The target is a phosphopantetheine-binding protein from Micrococcales.

Target sequence: MDQIEFMQLIEETLEAESGTLSYTDRLDEIDWDSLANISFIAEVDNRLGVTVNSEQLAKSLTIADLFDTIKVAIQAQ

Starting nanobody, numbered sequentially along the chain: QVQLQESGGGLVQAGGSLRLSCAASGSISNIHETDWDRQAPGKQRELVATIYNLGNTNYADSVKGRFTISRDNAKNTVYLQMNSLKPEDTAVYYCNAKKIDEYGNITDYWGQGTQVTVSS

All structures and effects here come from computed comparisons of modelled interfaces, not from measurements.

## Step 1: L54W

Problem: The nanobody's Leu54, in CDR2, rests against the target's Lys59, Ser60 and Asp65. Does L54W improve or worsen predicted binding?

Solution: It worsens it greatly. No reliable binding arrangement emerges, perhaps because tryptophan is too bulky here. The starting design remains the parent.

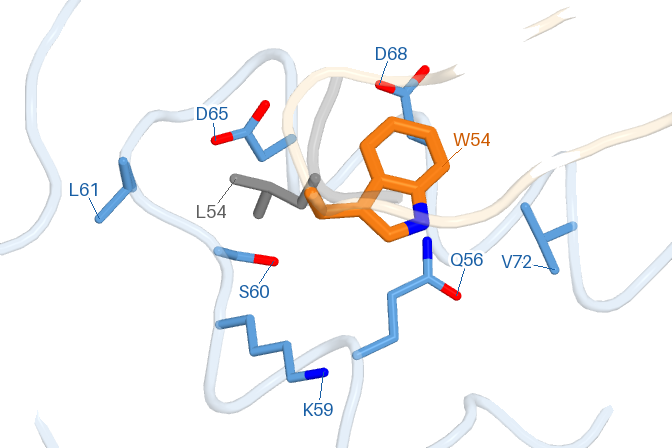
L54W near the target's Lys59, Ser60 and Asp65, with the old side chain gray, the new one orange and target residues blue. Only one of the repeated predictions is pictured each time, with dashes for its possible hydrogen bonds; the text follows the consensus of the predictions, so the two can differ.

## Step 2: E33M and Y103F

Problem: Glu33 in CDR1 forms a salt bridge with the target's Lys71 but lies near its like-charged Asp68. Tyr103 in CDR3 grazes the target's Gln3 and Tyr23. What happens with E33M plus Y103F?

Solution: Predicted binding stays put, as does the parent. Phe103 keeps the faint contacts, Met33 only brushes Lys71, and the nanobody's Tyr52 stops packing against that lysine. Losing both an attraction and a repulsion may even out.

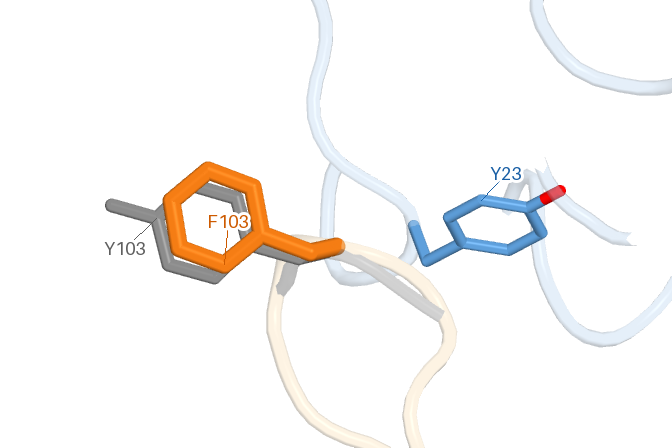
Y103F beside the target's Tyr23.

## Step 3: L54G

Problem: L54G removes the side chain lying against the target's Lys59, Ser60 and Asp65. Is this a downgrade from the parent?

Solution: No, a predicted upgrade, and the new parent. Gly54 hardly reaches Lys59 and Asp65, and the nanobody's Tyr52 loses a hydrogen bond to the target's Gln75, but its Asn53 now packs against Asp65. The extra room may let CDR2 settle better.

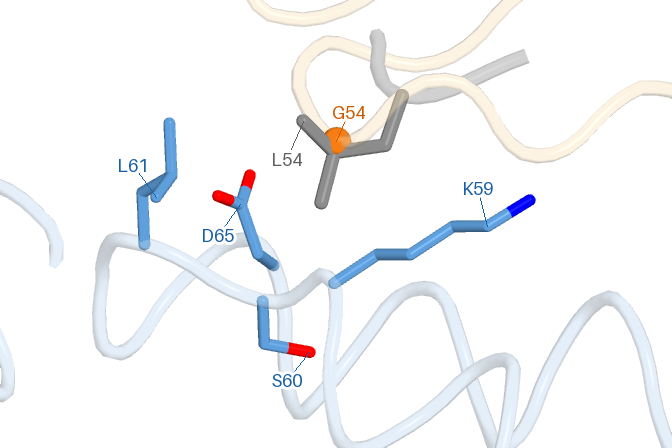
L54G with the target's Lys59, Ser60, Leu61 and Asp65.

## Step 4: H32D and I100M

Problem: His32 in CDR1 touches the target's Ala64 and Asp68, hydrogen-bonding to the latter. Ile100 in CDR3 sits against the target's Tyr23 and Ala64. Do H32D and I100M together help or hurt?

Solution: They hurt predicted binding badly, leaving no dependable placement, and are dropped. Aspartate could repel Asp68 and methionine could crowd Ala64, but their effects cannot be separated.

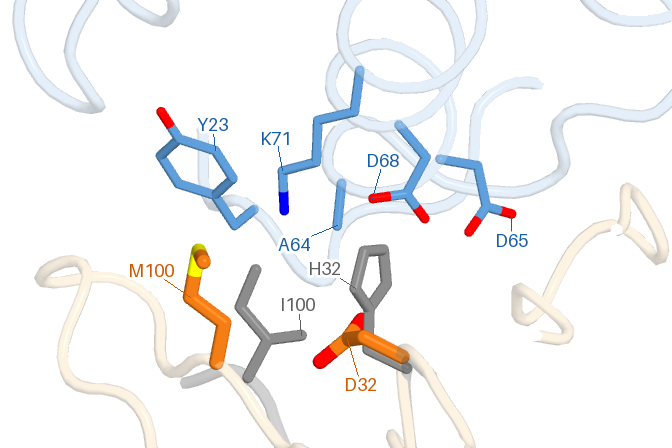
H32D and I100M, overlaid on the parent's pose, near the target's Tyr23, Ala64 and Asp68.

## Step 5: N53L

Problem: Asn53 in CDR2 nestles against the target's Asp65 and hydrogen-bonds to it. What happens on introducing N53L?

Solution: Predicted binding decreases sharply, with no convincing fit, so Asn53 stays. Leucine is similar in size but offers no side-chain hydrogen bond, probably leaving the carboxylate without a partner.

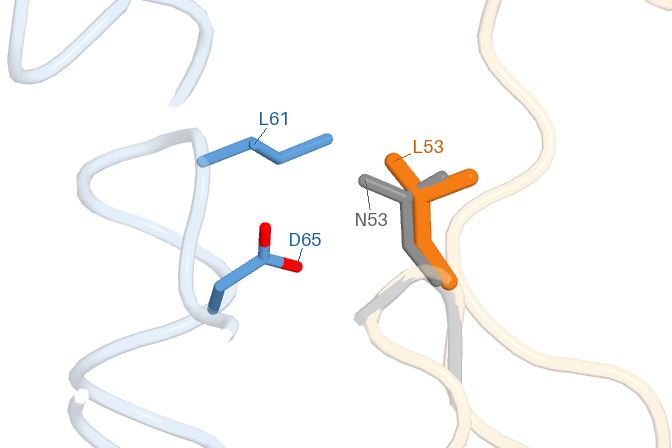
N53L beside the target's Leu61 and Asp65.

## Step 6: H32F

Problem: His32 contacts the target's Ala64 and hydrogen-bonds to its Asp68. Should H32F be considered a downgrade?

Solution: Yes, a predicted downgrade, and it is discarded. The modelled placement becomes uncertain. Phenylalanine keeps a ring but, like a charged aspartate, cannot donate the hydrogen bond that seems to matter here.

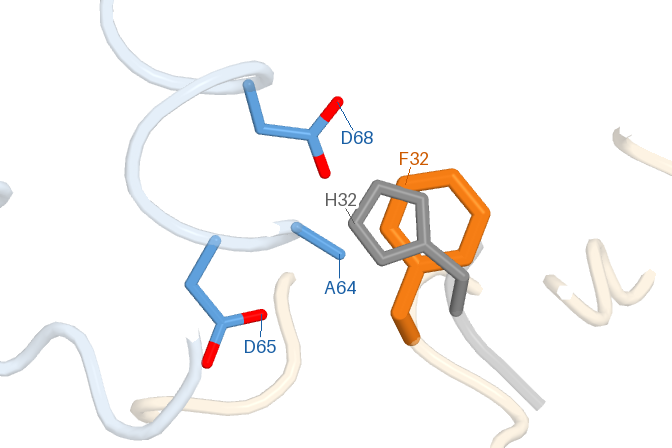
H32F with the target's Ala64, Asp65 and Asp68.

## Step 7: G54V

Problem: The parent's Gly54 only skims the target's Lys59 and Asp65. Does G54V improve or worsen predicted binding?

Solution: Neither; it looks neutral, and glycine stays. Val54 packs against both residues, and the nanobody's Asn56 gains a hydrogen bond to the target's Gln56. A compact nonpolar side chain apparently fits, though the added contacts bring no clear gain.

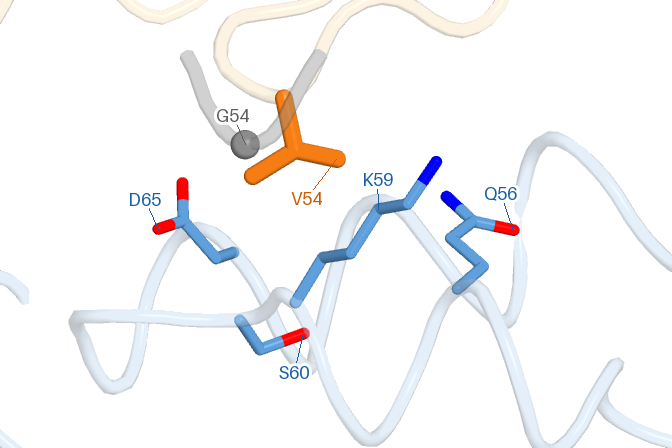
G54V among the target's Gln56, Lys59, Ser60 and Asp65.

## Step 8: G54K

Problem: G54K puts a positive charge where glycine lightly touches the target's Lys59 and Asp65. What happens to binding?

Solution: It is predicted to fall steeply, with no trustworthy pose, and glycine remains. Lysine might have paired with Asp65, but its length and its charge near Lys59 may outweigh that.

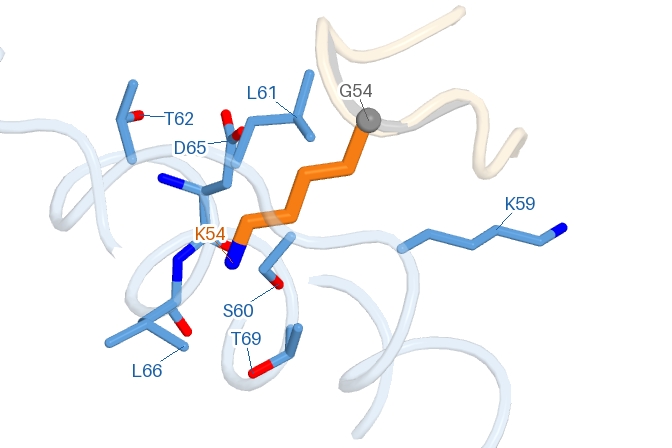
G54K, overlaid on the parent's pose, near the target's Lys59, Ser60 and Asp65.

## Step 9: I100V

Problem: I100V trims one carbon from the CDR3 side chain that meets the target's Tyr23 and Ala64. Is that a downgrade?

Solution: No, a predicted upgrade, which joins L54G in the parent. Val100 still packs against Ala64 but no longer against Tyr23. The shorter branch may fit more comfortably, though the contacts alone do not explain the gain.

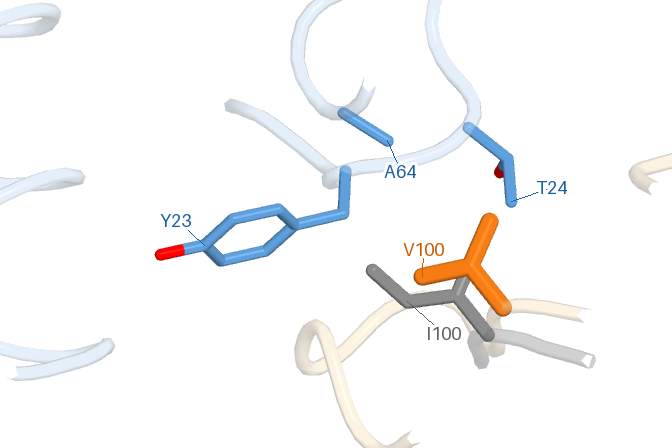
I100V near the target's Tyr23, Thr24 and Ala64.

## Step 10: G54N

Problem: In this parent, Gly54 just grazes the target's Lys59. Does G54N improve or worsen predicted binding?

Solution: It worsens it greatly and is rejected. Asn54 packs against Lys59, and the nanobody's Asn58 gains a hydrogen bond to the target's Gln75, so the contacts do not account for the loss. Since valine was tolerated, the site may disfavor polarity as well as bulk.

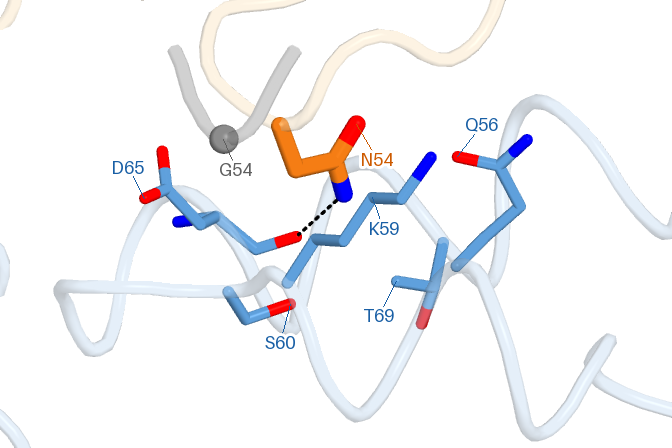
G54N with the target's Gln56, Lys59, Ser60 and Asp65.

## Step 11: E33M

Problem: The parent's Glu33 lies near the target's like-charged Asp68, now without its salt bridge to Lys71. What happens with E33M alone?

Solution: Predicted binding decreases sharply, no reliable complex appears, and the parent stands. Relieving a repulsion might be expected to help, so the contacts leave this unexplained. The same mutation was part of a neutral pair in step 2, suggesting that context matters.

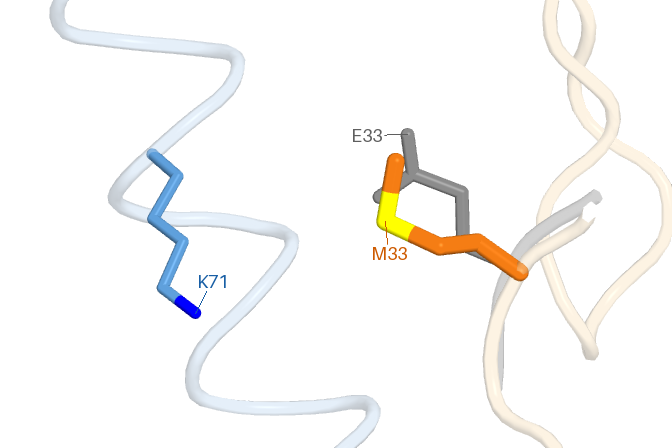
E33M beside the target's Lys71.

## Step 12: Y52H

Problem: Tyr52 in CDR2 lies against the target's Asp68 and Val72, both on a helix. Is Y52H a downgrade?

Solution: Yes, a large predicted downgrade, so tyrosine stays. His52 makes only glancing contact with those residues and the target's Gln56. Its smaller ring probably cannot cover the same surface.

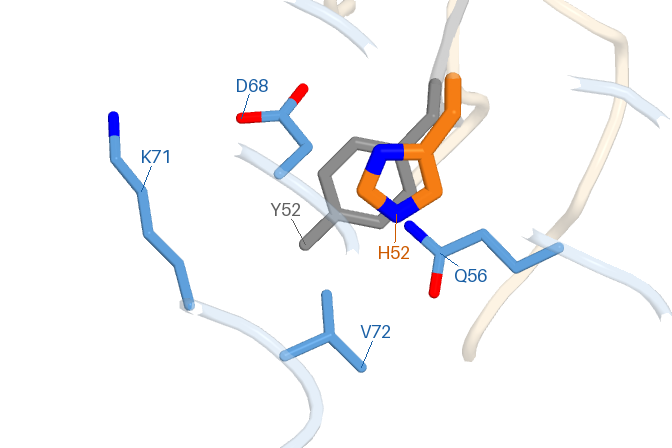
Y52H with the target's Gln56, Asp68, Lys71 and Val72.

## Step 13: E33M and T34M

Problem: Glu33 sits near the target's Asp68, while its CDR1 neighbor Thr34 has no consistent target contact. Does E33M plus T34M help or hurt?

Solution: It hurts predicted binding greatly, yields no credible placement, and is dropped. E33M alone does likewise, so T34M provides no rescue, and its own effect is unknown.

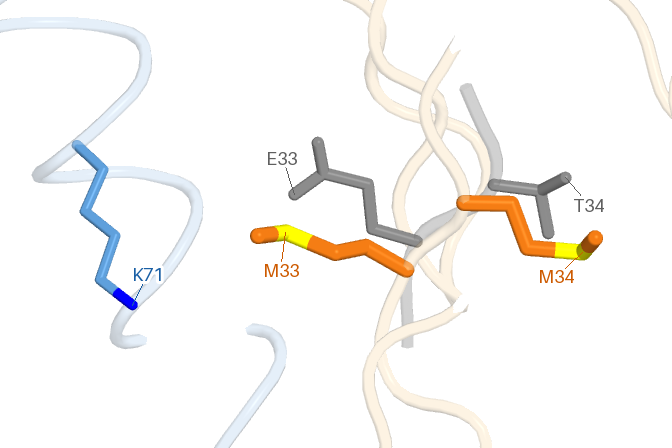
E33M and T34M, shown with the target's Lys71.

## Step 14: E33M and K98E

Problem: Glu33 is close to the target's Asp68, and Lys98 in CDR3 has no lasting target contact. What happens with E33M plus K98E?

Solution: Predicted binding increases, and both mutations enter the parent. Neither new residue steadily touches the target, so contacts do not explain this. Compared with step 11, K98E makes the difference when Met33 is present, perhaps through charge balance or loop shape within the nanobody. K98E is not tested alone.

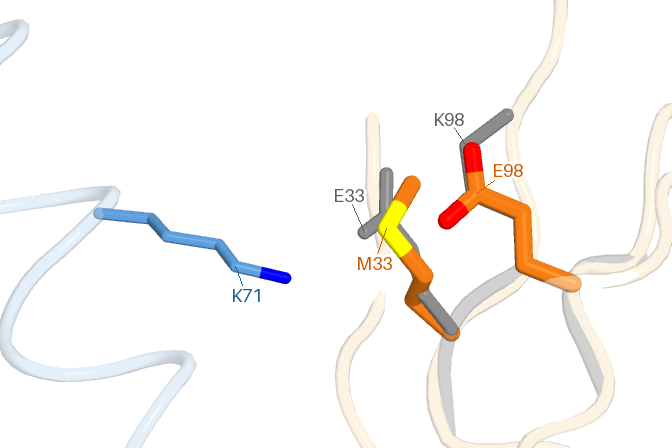
E33M and K98E, shown with the target's Lys71.

## Step 15: E102F and G104T

Problem: In CDR3, Glu102 forms a backbone-to-backbone hydrogen bond with the target's Tyr23, and Gly104 brushes the target's Gln3 and Tyr23. Is E102F plus G104T a downgrade?

Solution: Yes, a large predicted downgrade with no dependable pose, and the parent is unchanged. A bulky ring or the loss of glycine's flexibility could disturb the backbone pairing, but neither mutation can be singled out.

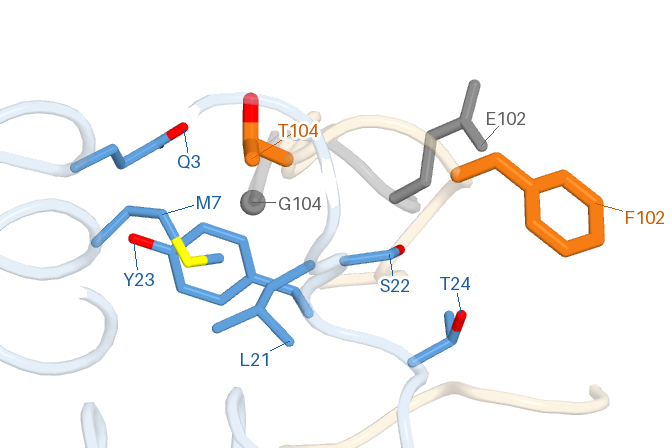
E102F and G104T near the target's Gln3, Ser22 and Tyr23.

## Step 16: Y52L

Problem: Tyr52 still spans the target's Asp68 and Val72. Does Y52L improve or worsen predicted binding?

Solution: It worsens it greatly and is not kept. Leu52 retains Asp68 but loses Val72, while the nanobody's Asn56 gains a hydrogen bond to the backbone of the target's Gln56. Like histidine, leucine seems to lack tyrosine's reach.

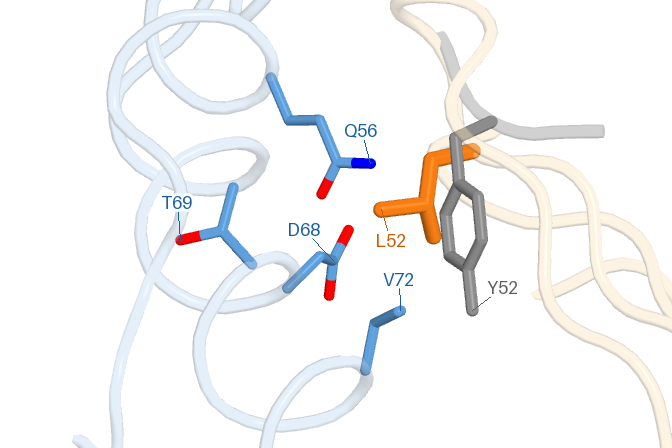
Y52L with the target's Gln56, Asp68, Thr69 and Val72.

## The final design and what the target wants

The best design carries E33M, L54G, K98E and I100V. It is predicted to bind far better than the start, with a confidently modelled interface.

Final sequence: QVQLQESGGGLVQAGGSLRLSCAASGSISNIHMTDWDRQAPGKQRELVATIYNGGNTNYADSVKGRFTISRDNAKNTVYLQMNSLKPEDTAVYYCNAEKVDEYGNITDYWGQGTQVTVSS

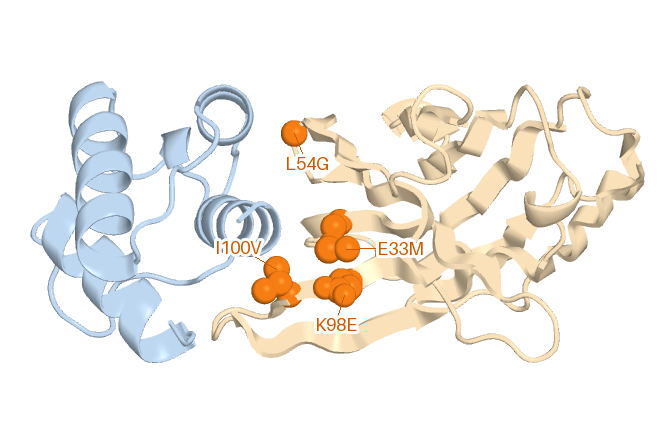
The whole final complex, with the target pale blue, the nanobody pale orange and side chains that differ from the start as orange spheres.

The predictions favor hydrogen-bond donors facing the target's acidic helix: the nanobody's His32 for Asp68 and its Asn53 for Asp65. They also favor the large ring of Tyr52 across the target's Asp68 and Val72, and the compact Val100 against its Ala64.

CDR3 holds the target's Tyr23 through the backbone of Glu102 and its Gln3 through Asn105. The nanobody's Asn30 and Asn56 add packing against the target's Thr24 and Gln56, respectively.

At nanobody position 54, the predictions favor glycine or valine over larger or polar side chains, and in the later parents they favor Met33 only alongside Glu98. They argue against nonpolar replacements for the two donors, a smaller residue at 52, and the bulkier pair tried at 102 and 104.